Mutating a Minibinder Against a Phage Tail Assembly Protein

The target was a phage tail assembly protein, with the sequence: MSASFDITRVNDNEYRVRTEAEGQSVESLFRMNPDLQGRLGGPEADEVAVVEATARFLSRHQSVIDFPPMIDLEDILATYDDAPEQIQRLLADDSPGA

The starting binder had the sequence: PRIRREDLIRLIEEVERIVERFRGDPEYYDFKLYLILIRKALDRGDLDEVLFLLFTLRRIIRRFMRRIRRRRRR

Here is the predicted structure of the unmutated complex.
């Protein structure tokens, strides 16, 4: 049901997000502006967790096969008004108090 | 011959007009994301990426239109 993402840091602030969809491997490069990433996850959030939450949010809007080959976090935030709230909610879902 | 920057700008403007026809649909913002990426690639001068993203967006819109036509046949 939910996509499973394999996330690998490939450079400073750049993460390769890979998943399998419909029998094919799909890969996108997420460029994560550190100031914006910090605002979403706070000082204690794992960077990979923020990337995964971002990819999961995007998958609600784009089929994973249609993910852009390269995308900046700020573009997602500029496009979808609810992105900060929804990404933060996805980050918090693993918390025992949530 | 290769597509020139001015030809790509015209194509981008045409696609932007097409996307505006979907204002009111939730998918409108999904298309707008691609237009943002296209304009950034154009500003970088990466014309091959502009063309690739335009073809991808056209494919996405076509898939959306096919879904709408299925619902209207009912």
């Amino acid at each position: 049901m939910s996509a499973s993402f394999d996330i690998t840091r490939v450079n400073d602030n750049e993460y390769r997000v890979r998943t399998e969809a419909e029998g094919q491997s799909v890969e996108s490069l997420f460029r994560m502006n550190p100031d914006l990433q910090g605002r979403l996850g706070g000082p204690e959030a794992d960077e990979v967790a923020v990337v995964e939450a971002t990819a999961r949010f995007l998958s609600r809007h784009q089929s994973v096969i249609d993910f852009p080959p390269m995308i900046d976090l700020e573009d997602i935030l500029a496009t979808y008004d609810d992105a900060p709230e929804q990404i933060q909610r996805l980050l918090a879902d693993d918390s025992p108090g949530a | 011959p290769r597509i020139r920057r001015e030809d790509l700008i015209r194509l981008i403007e045409e696609v932007e007009r097409i996307v505006e026809r979907f204002r009111g649909d939730p998918e409108y913002y999904d298309f707008k994301l691609y237009l943002i990426l296209i304009r950034k690639a154009l500003d970088r001068g990466d014309l091959d990426e502009v063309l690739f993203l335009l073809f991808t967006l056209r494919r996405i819109i076509r898939r959306f239109m096919r879904r709408i036509r299925r619902r209207r046949r009912r």

All structures and effects on binding described here came from computation rather than experiment.

The first variant changed the binder's leucine 33 to valine, phenylalanine 52 to tyrosine and arginine 63 to tyrosine. Leu33 had rested against target Ile71, Asp75 and Thr79, Phe52 against Pro69, and Arg63 had formed a salt bridge with Asp66. The variant was predicted to lose much affinity and could not be placed reliably on the target. A shorter hydrophobic side chain and a lost charge pair were both plausible causes.

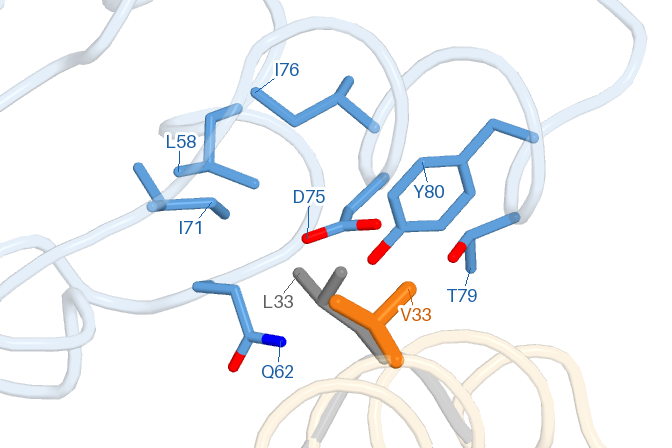
Leucine 33 to valine, overlaid on the earlier pose near target Ile71, Asp75 and Thr79, with the old side chain gray, the new one orange and target residues blue. Each close-up shows one of several predicted models, with close polar atoms joined by dashes; a bond that most other predictions lack is treated as absent in the text.

Again from the starting design, leucine 37 was changed to valine and aspartate 46 to methionine. Leu37, in the binder's second helix, had touched target Pro68 and Asp75, while Asp46 lay in a loop without lasting contact. The modelled hold on the target was far firmer, and this variant became the running best. Val37 met Pro68 and Ile71, and binder Leu33 and Tyr34 reached further target residues, although Met46 made no stable contact. The smaller valine may have let the helix settle closer, but removing a negative charge near an acidic target could also have helped.

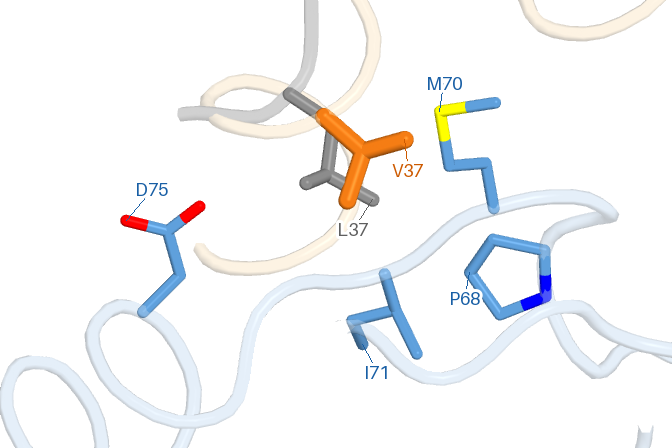
Leucine 37 to valine, with target Pro68, Met70, Ile71 and Asp75.

The next variant changed aspartate 30 to asparagine, isoleucine 36 to arginine and phenylalanine 52 to tyrosine. Asp30 had hydrogen-bonded to target His61, Gln62 and Tyr80, Ile36 had lain against Asp75, and Phe52 against Pro69. Predicted recognition of the target improved, and all three mutations were carried forward. Asn30 bonded to Tyr80 and the His61 backbone, while Arg36 lay along Asp75 and Ala78 and hydrogen-bonded to Thr79. Tyr52 lost its contact, and binder Leu33 shifted toward target Leu58. The added positive charge probably suited this acidic surface, though no single mutation could be credited.

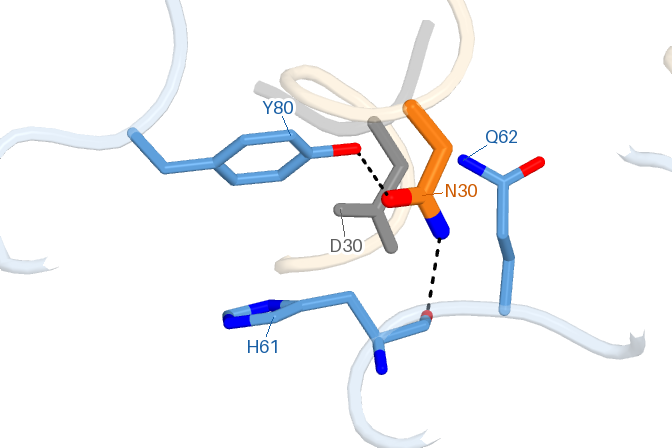
Aspartate 30 to asparagine, with target His61, Gln62 and Tyr80.

Lysine 32 was then changed to tyrosine, leucine 33 to lysine and lysine 40 to alanine. Lys32 had only grazed target Thr79, but Leu33 had nestled among Leu58, Pro68, Asp75, Ile76 and Thr79, and Lys40 had paired with Asp72, Glu74 and Asp75. Computed affinity fell sharply, and no dependable binding arrangement emerged. Placing a charge in a largely hydrophobic pocket and removing one from an acidic cluster were both likely to be costly.

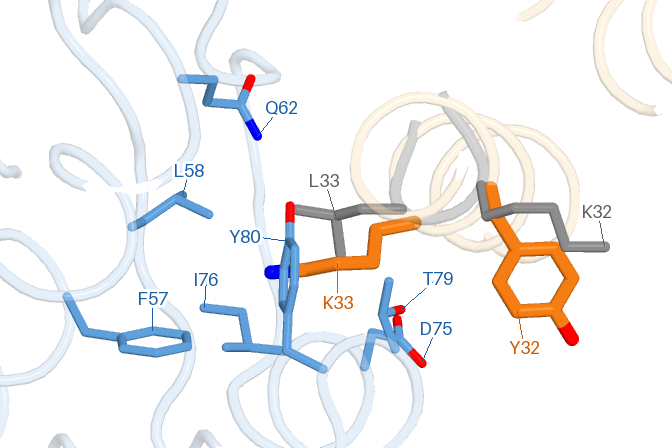
Leucine 33 to lysine and lysine 32 to tyrosine, overlaid on the earlier pose near target Leu58, Ile76 and Thr79.

Another variant changed arginine 36 to threonine, glutamate 49 to methionine and isoleucine 60 to lysine. Arg36 had spanned target Asp75, Ala78 and Thr79, Glu49 had brushed Pro69 and Met70, and Ile60 had touched Asp66. Judged against the running best, the predicted hold was looser. Thr36 reached only Asp75, Met49 just skimmed Met70, and Lys60 formed a salt bridge with Asp66. That new bridge apparently could not make up for losing the arginine's reach and hydrogen bond.

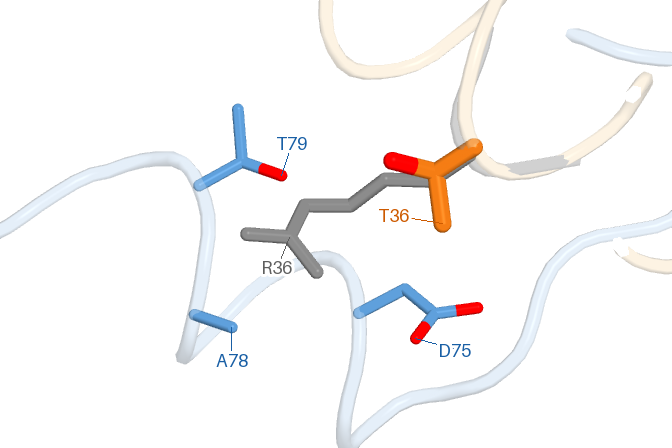
Arginine 36 to threonine, with target Asp75, Ala78 and Thr79.

Next, leucine 33 became phenylalanine, valine 37 asparagine and lysine 40 tyrosine. Leu33 had filled the pocket by target Leu58 and Ile76, Val37 had touched Pro68, and Lys40 had engaged the acidic cluster. Modelled recognition was far poorer than in the running best, and the binder's placement was uncertain. The ring may have crowded the pocket, while asparagine put a polar group against proline and tyrosine offered the acids no charge.

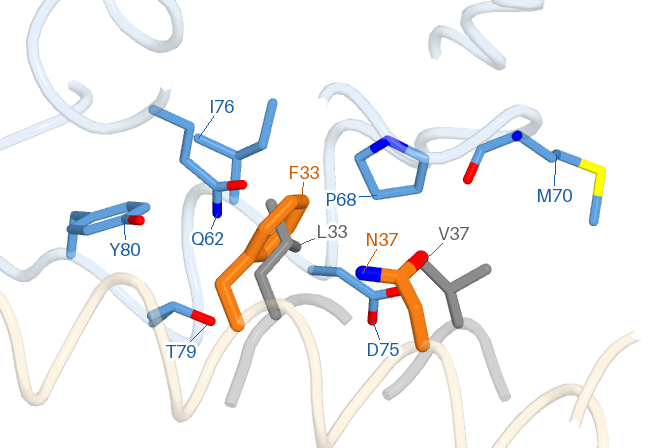
Leucine 33 to phenylalanine and valine 37 to asparagine, with target Pro68, Asp75 and Ile76.

The following variant changed asparagine 30 to aspartate, leucine 33 to valine and isoleucine 60 to leucine. Asn30 had bonded to target His61 and Tyr80, Leu33 had occupied its pocket, and Ile60 had met Asp66. A large loss of affinity was predicted. Asp30 recovered its earlier hydrogen bonds and Leu60 still touched Asp66, but Val33 reached only Thr79 and Tyr80. Binder Arg36 traded its bond to Thr79 for a salt bridge with Asp75. Valine's failure to reach Leu58 and Ile76 seemed the likeliest cause.

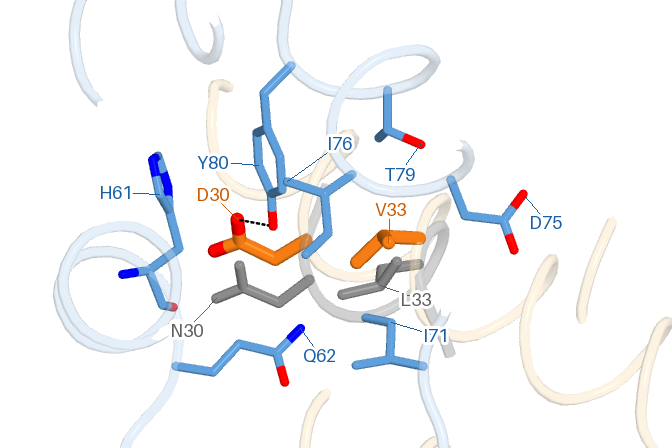
Leucine 33 to valine and asparagine 30 to aspartate, with target His61, Ile76, Thr79 and Tyr80.

Arginine 44 was then changed to lysine and arginine 63 to methionine. Arg44 had paired with target Asp72 while lying near the like-charged Arg31, and Arg63 had paired with Asp66. The computed hold was much looser. Lys44 stayed near Arg31 without the bridge to Asp72, and Met63 made no lasting contact. Two attractions had gone and a repulsion remained, which probably explained the drop.

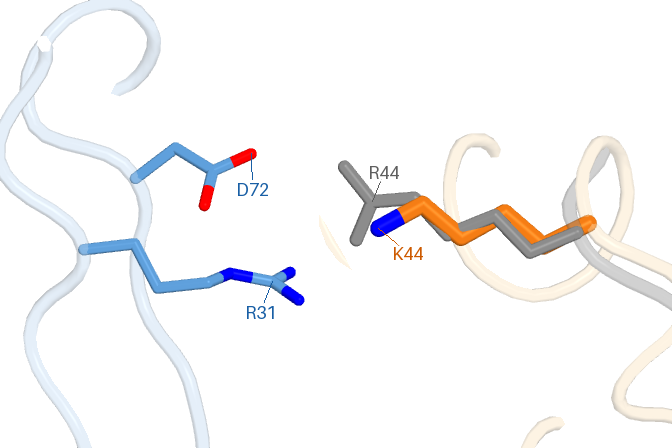
Arginine 44 to lysine, with target Arg31 and Asp72.

A further variant changed asparagine 30 to threonine, isoleucine 60 to leucine and arginine 63 to glycine. Asn30 had bonded to target His61 and Tyr80, and both Ile60 and Arg63 had contacted Asp66. Recognition was predicted to be far poorer. Thr30 merely touched Gln62, Leu60 stayed by Asp66, and Gly63 lost the salt bridge. New backbone-directed hydrogen bonds from binder Tyr34 and Arg36 apparently did not compensate, and glycine may also have weakened the third helix.

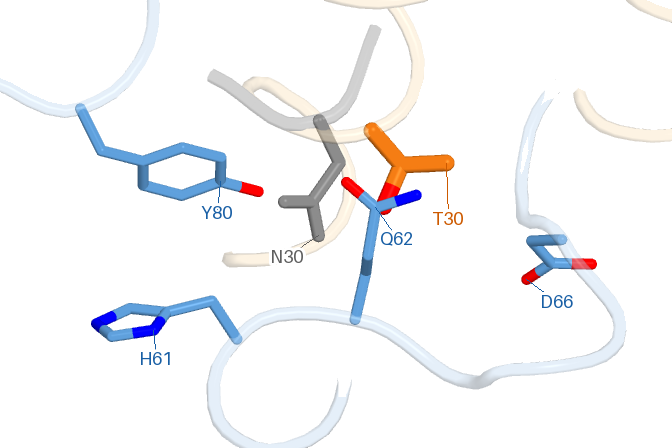
Asparagine 30 to threonine, with target His61, Gln62, Asp66 and Tyr80.

Next came arginine 2 to proline, lysine 40 to arginine and methionine 65 to glutamate. Only Lys40 had engaged the target steadily, through Asp72, Glu74 and Asp75. This variant gained predicted affinity and became the running best. Arg40 kept all three salt bridges and leaned against Asp72, while Pro2 and Glu65 stayed clear of the interface. Binder Arg36 also bonded to the target's Ala78 backbone, and binder Leu53 met Met70. Arginine's broad charged group may suit clustered acids better than lysine's, although the mutation was not tested alone.

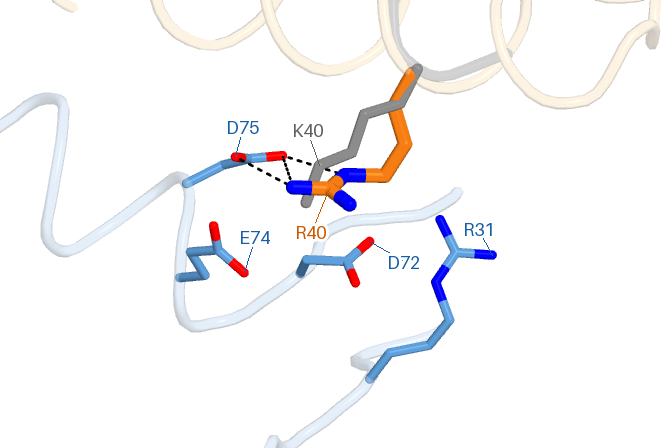
Lysine 40 to arginine, with target Arg31, Asp72, Glu74 and Asp75.

In the new running best, leucine 33 was changed to valine, arginine 36 to glutamine and arginine 63 to alanine. These residues had contacted, respectively, the target's Leu58 pocket, its Asp75, Ala78 and Thr79, and its Asp66. The expected hold was far looser, with no trustworthy model of the complex. Three anchors had been altered together, so the loss could not be apportioned.

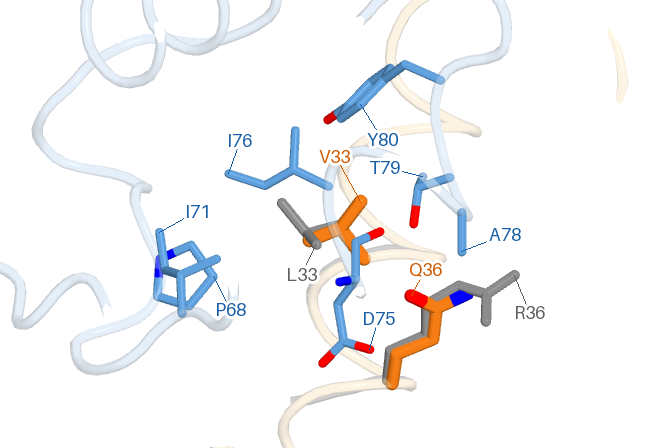
Leucine 33 to valine and arginine 36 to glutamine, overlaid on the earlier pose near target Asp75, Ile76, Ala78 and Thr79.

Another variant changed proline 1 to serine, proline 26 to glycine and arginine 71 to alanine. None of these binder residues had touched the target consistently. Predicted recognition was about equal to that of the running best, which was retained. The replacements made no lasting contacts either, suggesting that these positions mattered little to the interface.

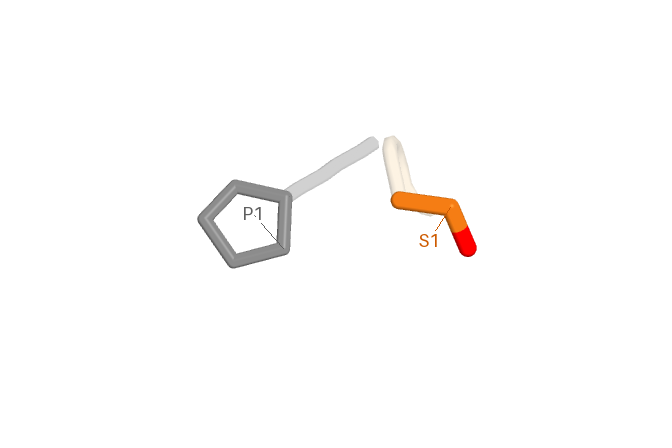
Proline 1 to serine, with no target residue near enough to be shown.

Arginine 44 was next changed to glutamate and phenylalanine 55 to arginine. Arg44, no longer paired with target Asp72, had sat near Arg31, and Phe55 had no regular partner. The variant roughly kept its computed affinity and was not adopted. Glu44 formed a salt bridge with Arg31, but binder Arg40 now lay near that same positive charge, and binder Val37 and Leu53 lost touch with Met70. These effects may have cancelled.

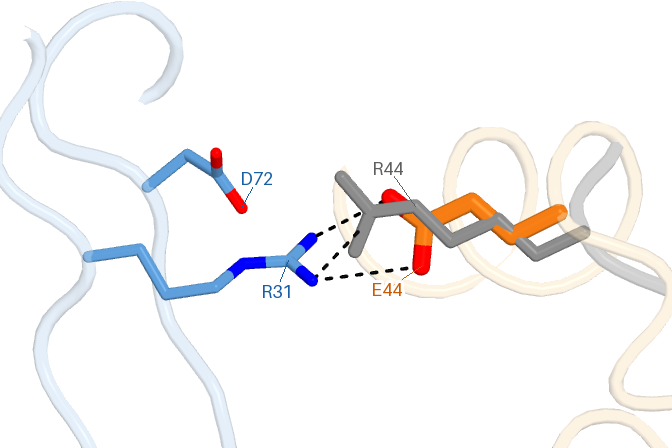
Arginine 44 to glutamate, with target Arg31 and Asp72.

Arginine 44 to glutamate was also combined with leucine 11 to methionine. Arg44 had faced target Arg31, while Leu11 lay in the first helix, off the interface. The modelled hold was neither appreciably firmer nor looser, so the running best stood. Again the bridge to Arg31 formed, binder Arg40 neighbored Arg31, and Leu53 left Met70. The repulsion seemed to have been moved rather than removed.

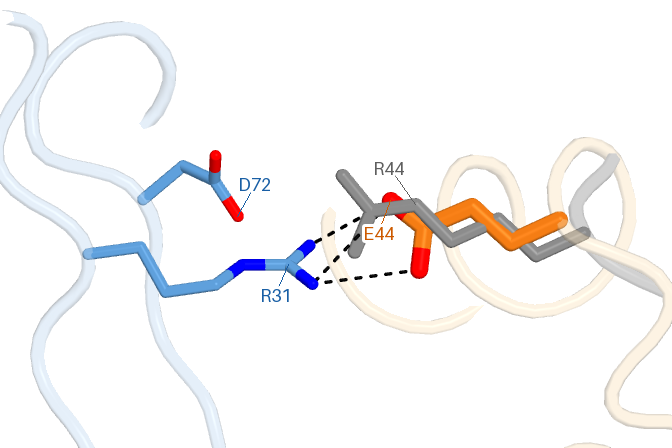
Arginine 44 to glutamate, beside target Arg31 and Asp72.

Leucine 33 was then changed to glycine and glutamate 49 to lysine. Leu33 had lain among target Leu58, Asp75, Ile76 and Thr79, and Glu49 against Met70. Computed recognition was much poorer, and the binder found no convincing position. Glycine would leave the pocket empty and favors helices poorly, though the charge reversal may have contributed.

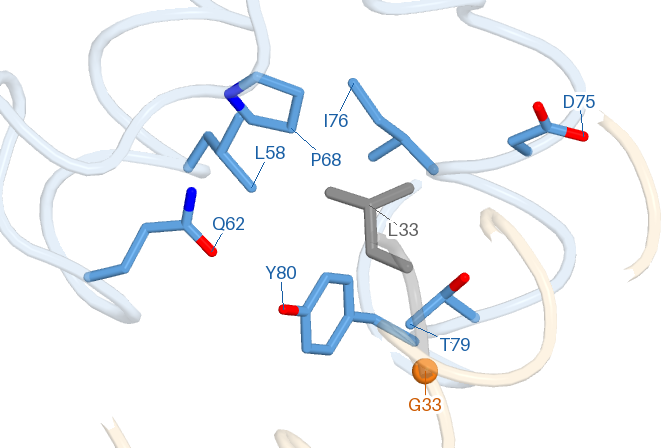
Leucine 33 to glycine, overlaid on the earlier pose near target Leu58, Asp75, Ile76 and Thr79.

The next variant changed leucine 53 to methionine and arginine 67 to glutamate. Leu53 had touched target Pro69 and Met70, and Arg67 had no stable contact. Predicted affinity was essentially unchanged, and neither mutation was kept. Met53 retained Pro69, while binder Met46 picked up Met70, suggesting that this patch accepted more than one hydrophobic arrangement.

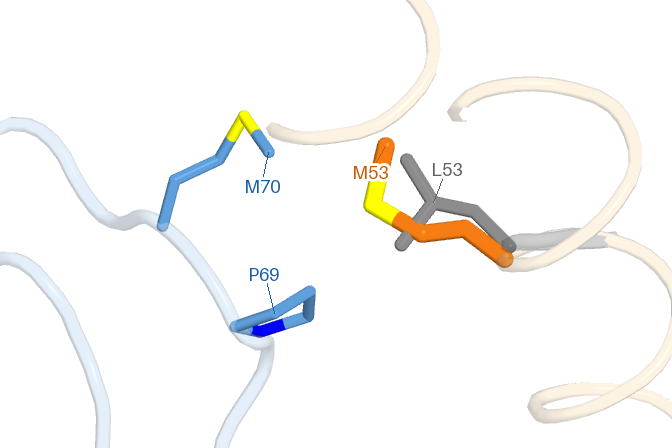
Leucine 53 to methionine, with target Pro69 and Met70.

Isoleucine 18 to threonine, arginine 44 to glutamate and arginine 58 to isoleucine were introduced together. Only Arg44, near target Arg31, had been at the interface. The expected hold matched that of the running best, which stayed in place. Glu44 bridged to Arg31, probably offset once more by the nearness of binder Arg40 to that residue and the lost contact between Leu53 and target Met70.

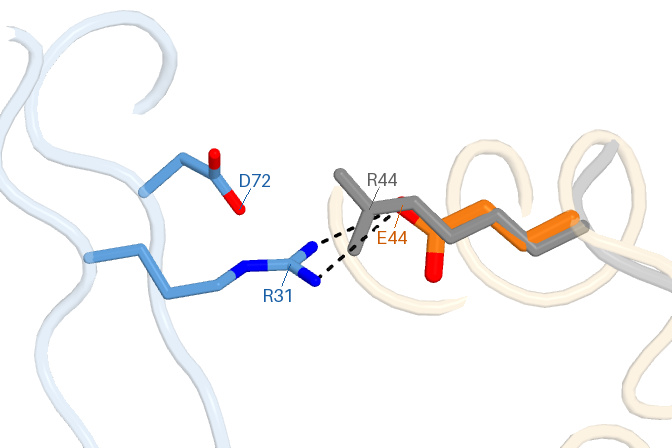
Arginine 44 to glutamate, near target Arg31 and Asp72.

Tyrosine 29 was changed to tryptophan and arginine 44 to lysine. Tyr29 had rested on target Tyr80, and Arg44 near Arg31. Modelled recognition was about equal to that of the running best, and the variant was set aside. Trp29 covered both Thr79 and Tyr80, without evident benefit, and Lys44 remained near Arg31. Lysine was perhaps tolerated here because position 44 no longer had a bridge to Asp72 to lose.

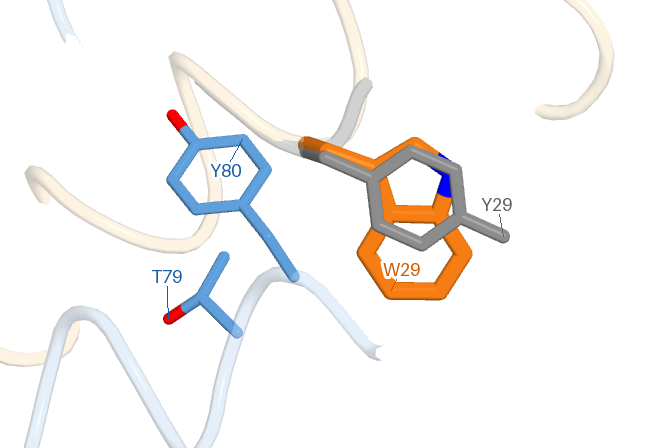
Tyrosine 29 to tryptophan, with target Thr79 and Tyr80.

The best design overall carried Pro2, Asn30, Arg36, Val37, Arg40, Met46, Tyr52 and Glu65. It was predicted to bind far better than the starting design, through a confidently modelled interface. Its sequence was: PPIRREDLIRLIEEVERIVERFRGDPEYYNFKLYLRVIRRALDRGMLDEVLYLLFTLRRIIRRFERRIRRRRRR

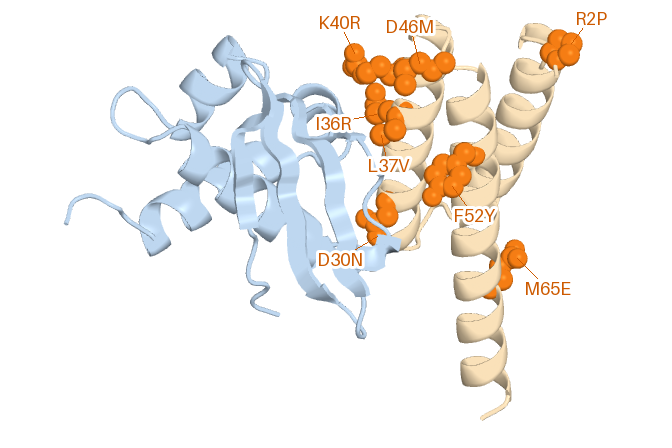
The final complex, with the target pale blue, the binder pale orange and side chains that differ from the start as orange spheres.

The predictions favored a hydrophobic center flanked by hydrogen bonds and positive charges. Leucine suited binder position 33, against target Leu58 and Ile76, and the small valine suited position 37, against Pro68 and Met70. Around them, the favored residues were asparagine at 30 for His61 and Tyr80, arginine at 36 for Asp75 through Thr79, arginine at 40 for Asp72, Glu74 and Asp75, and arginine at 63 for Asp66. Positions 29, 44 and 53 tolerated some variation. The changes to avoid were a smaller, aromatic or charged residue at 33 and the loss of positive charge at 40 or 63. Each always accompanied a large predicted loss, although always alongside other mutations.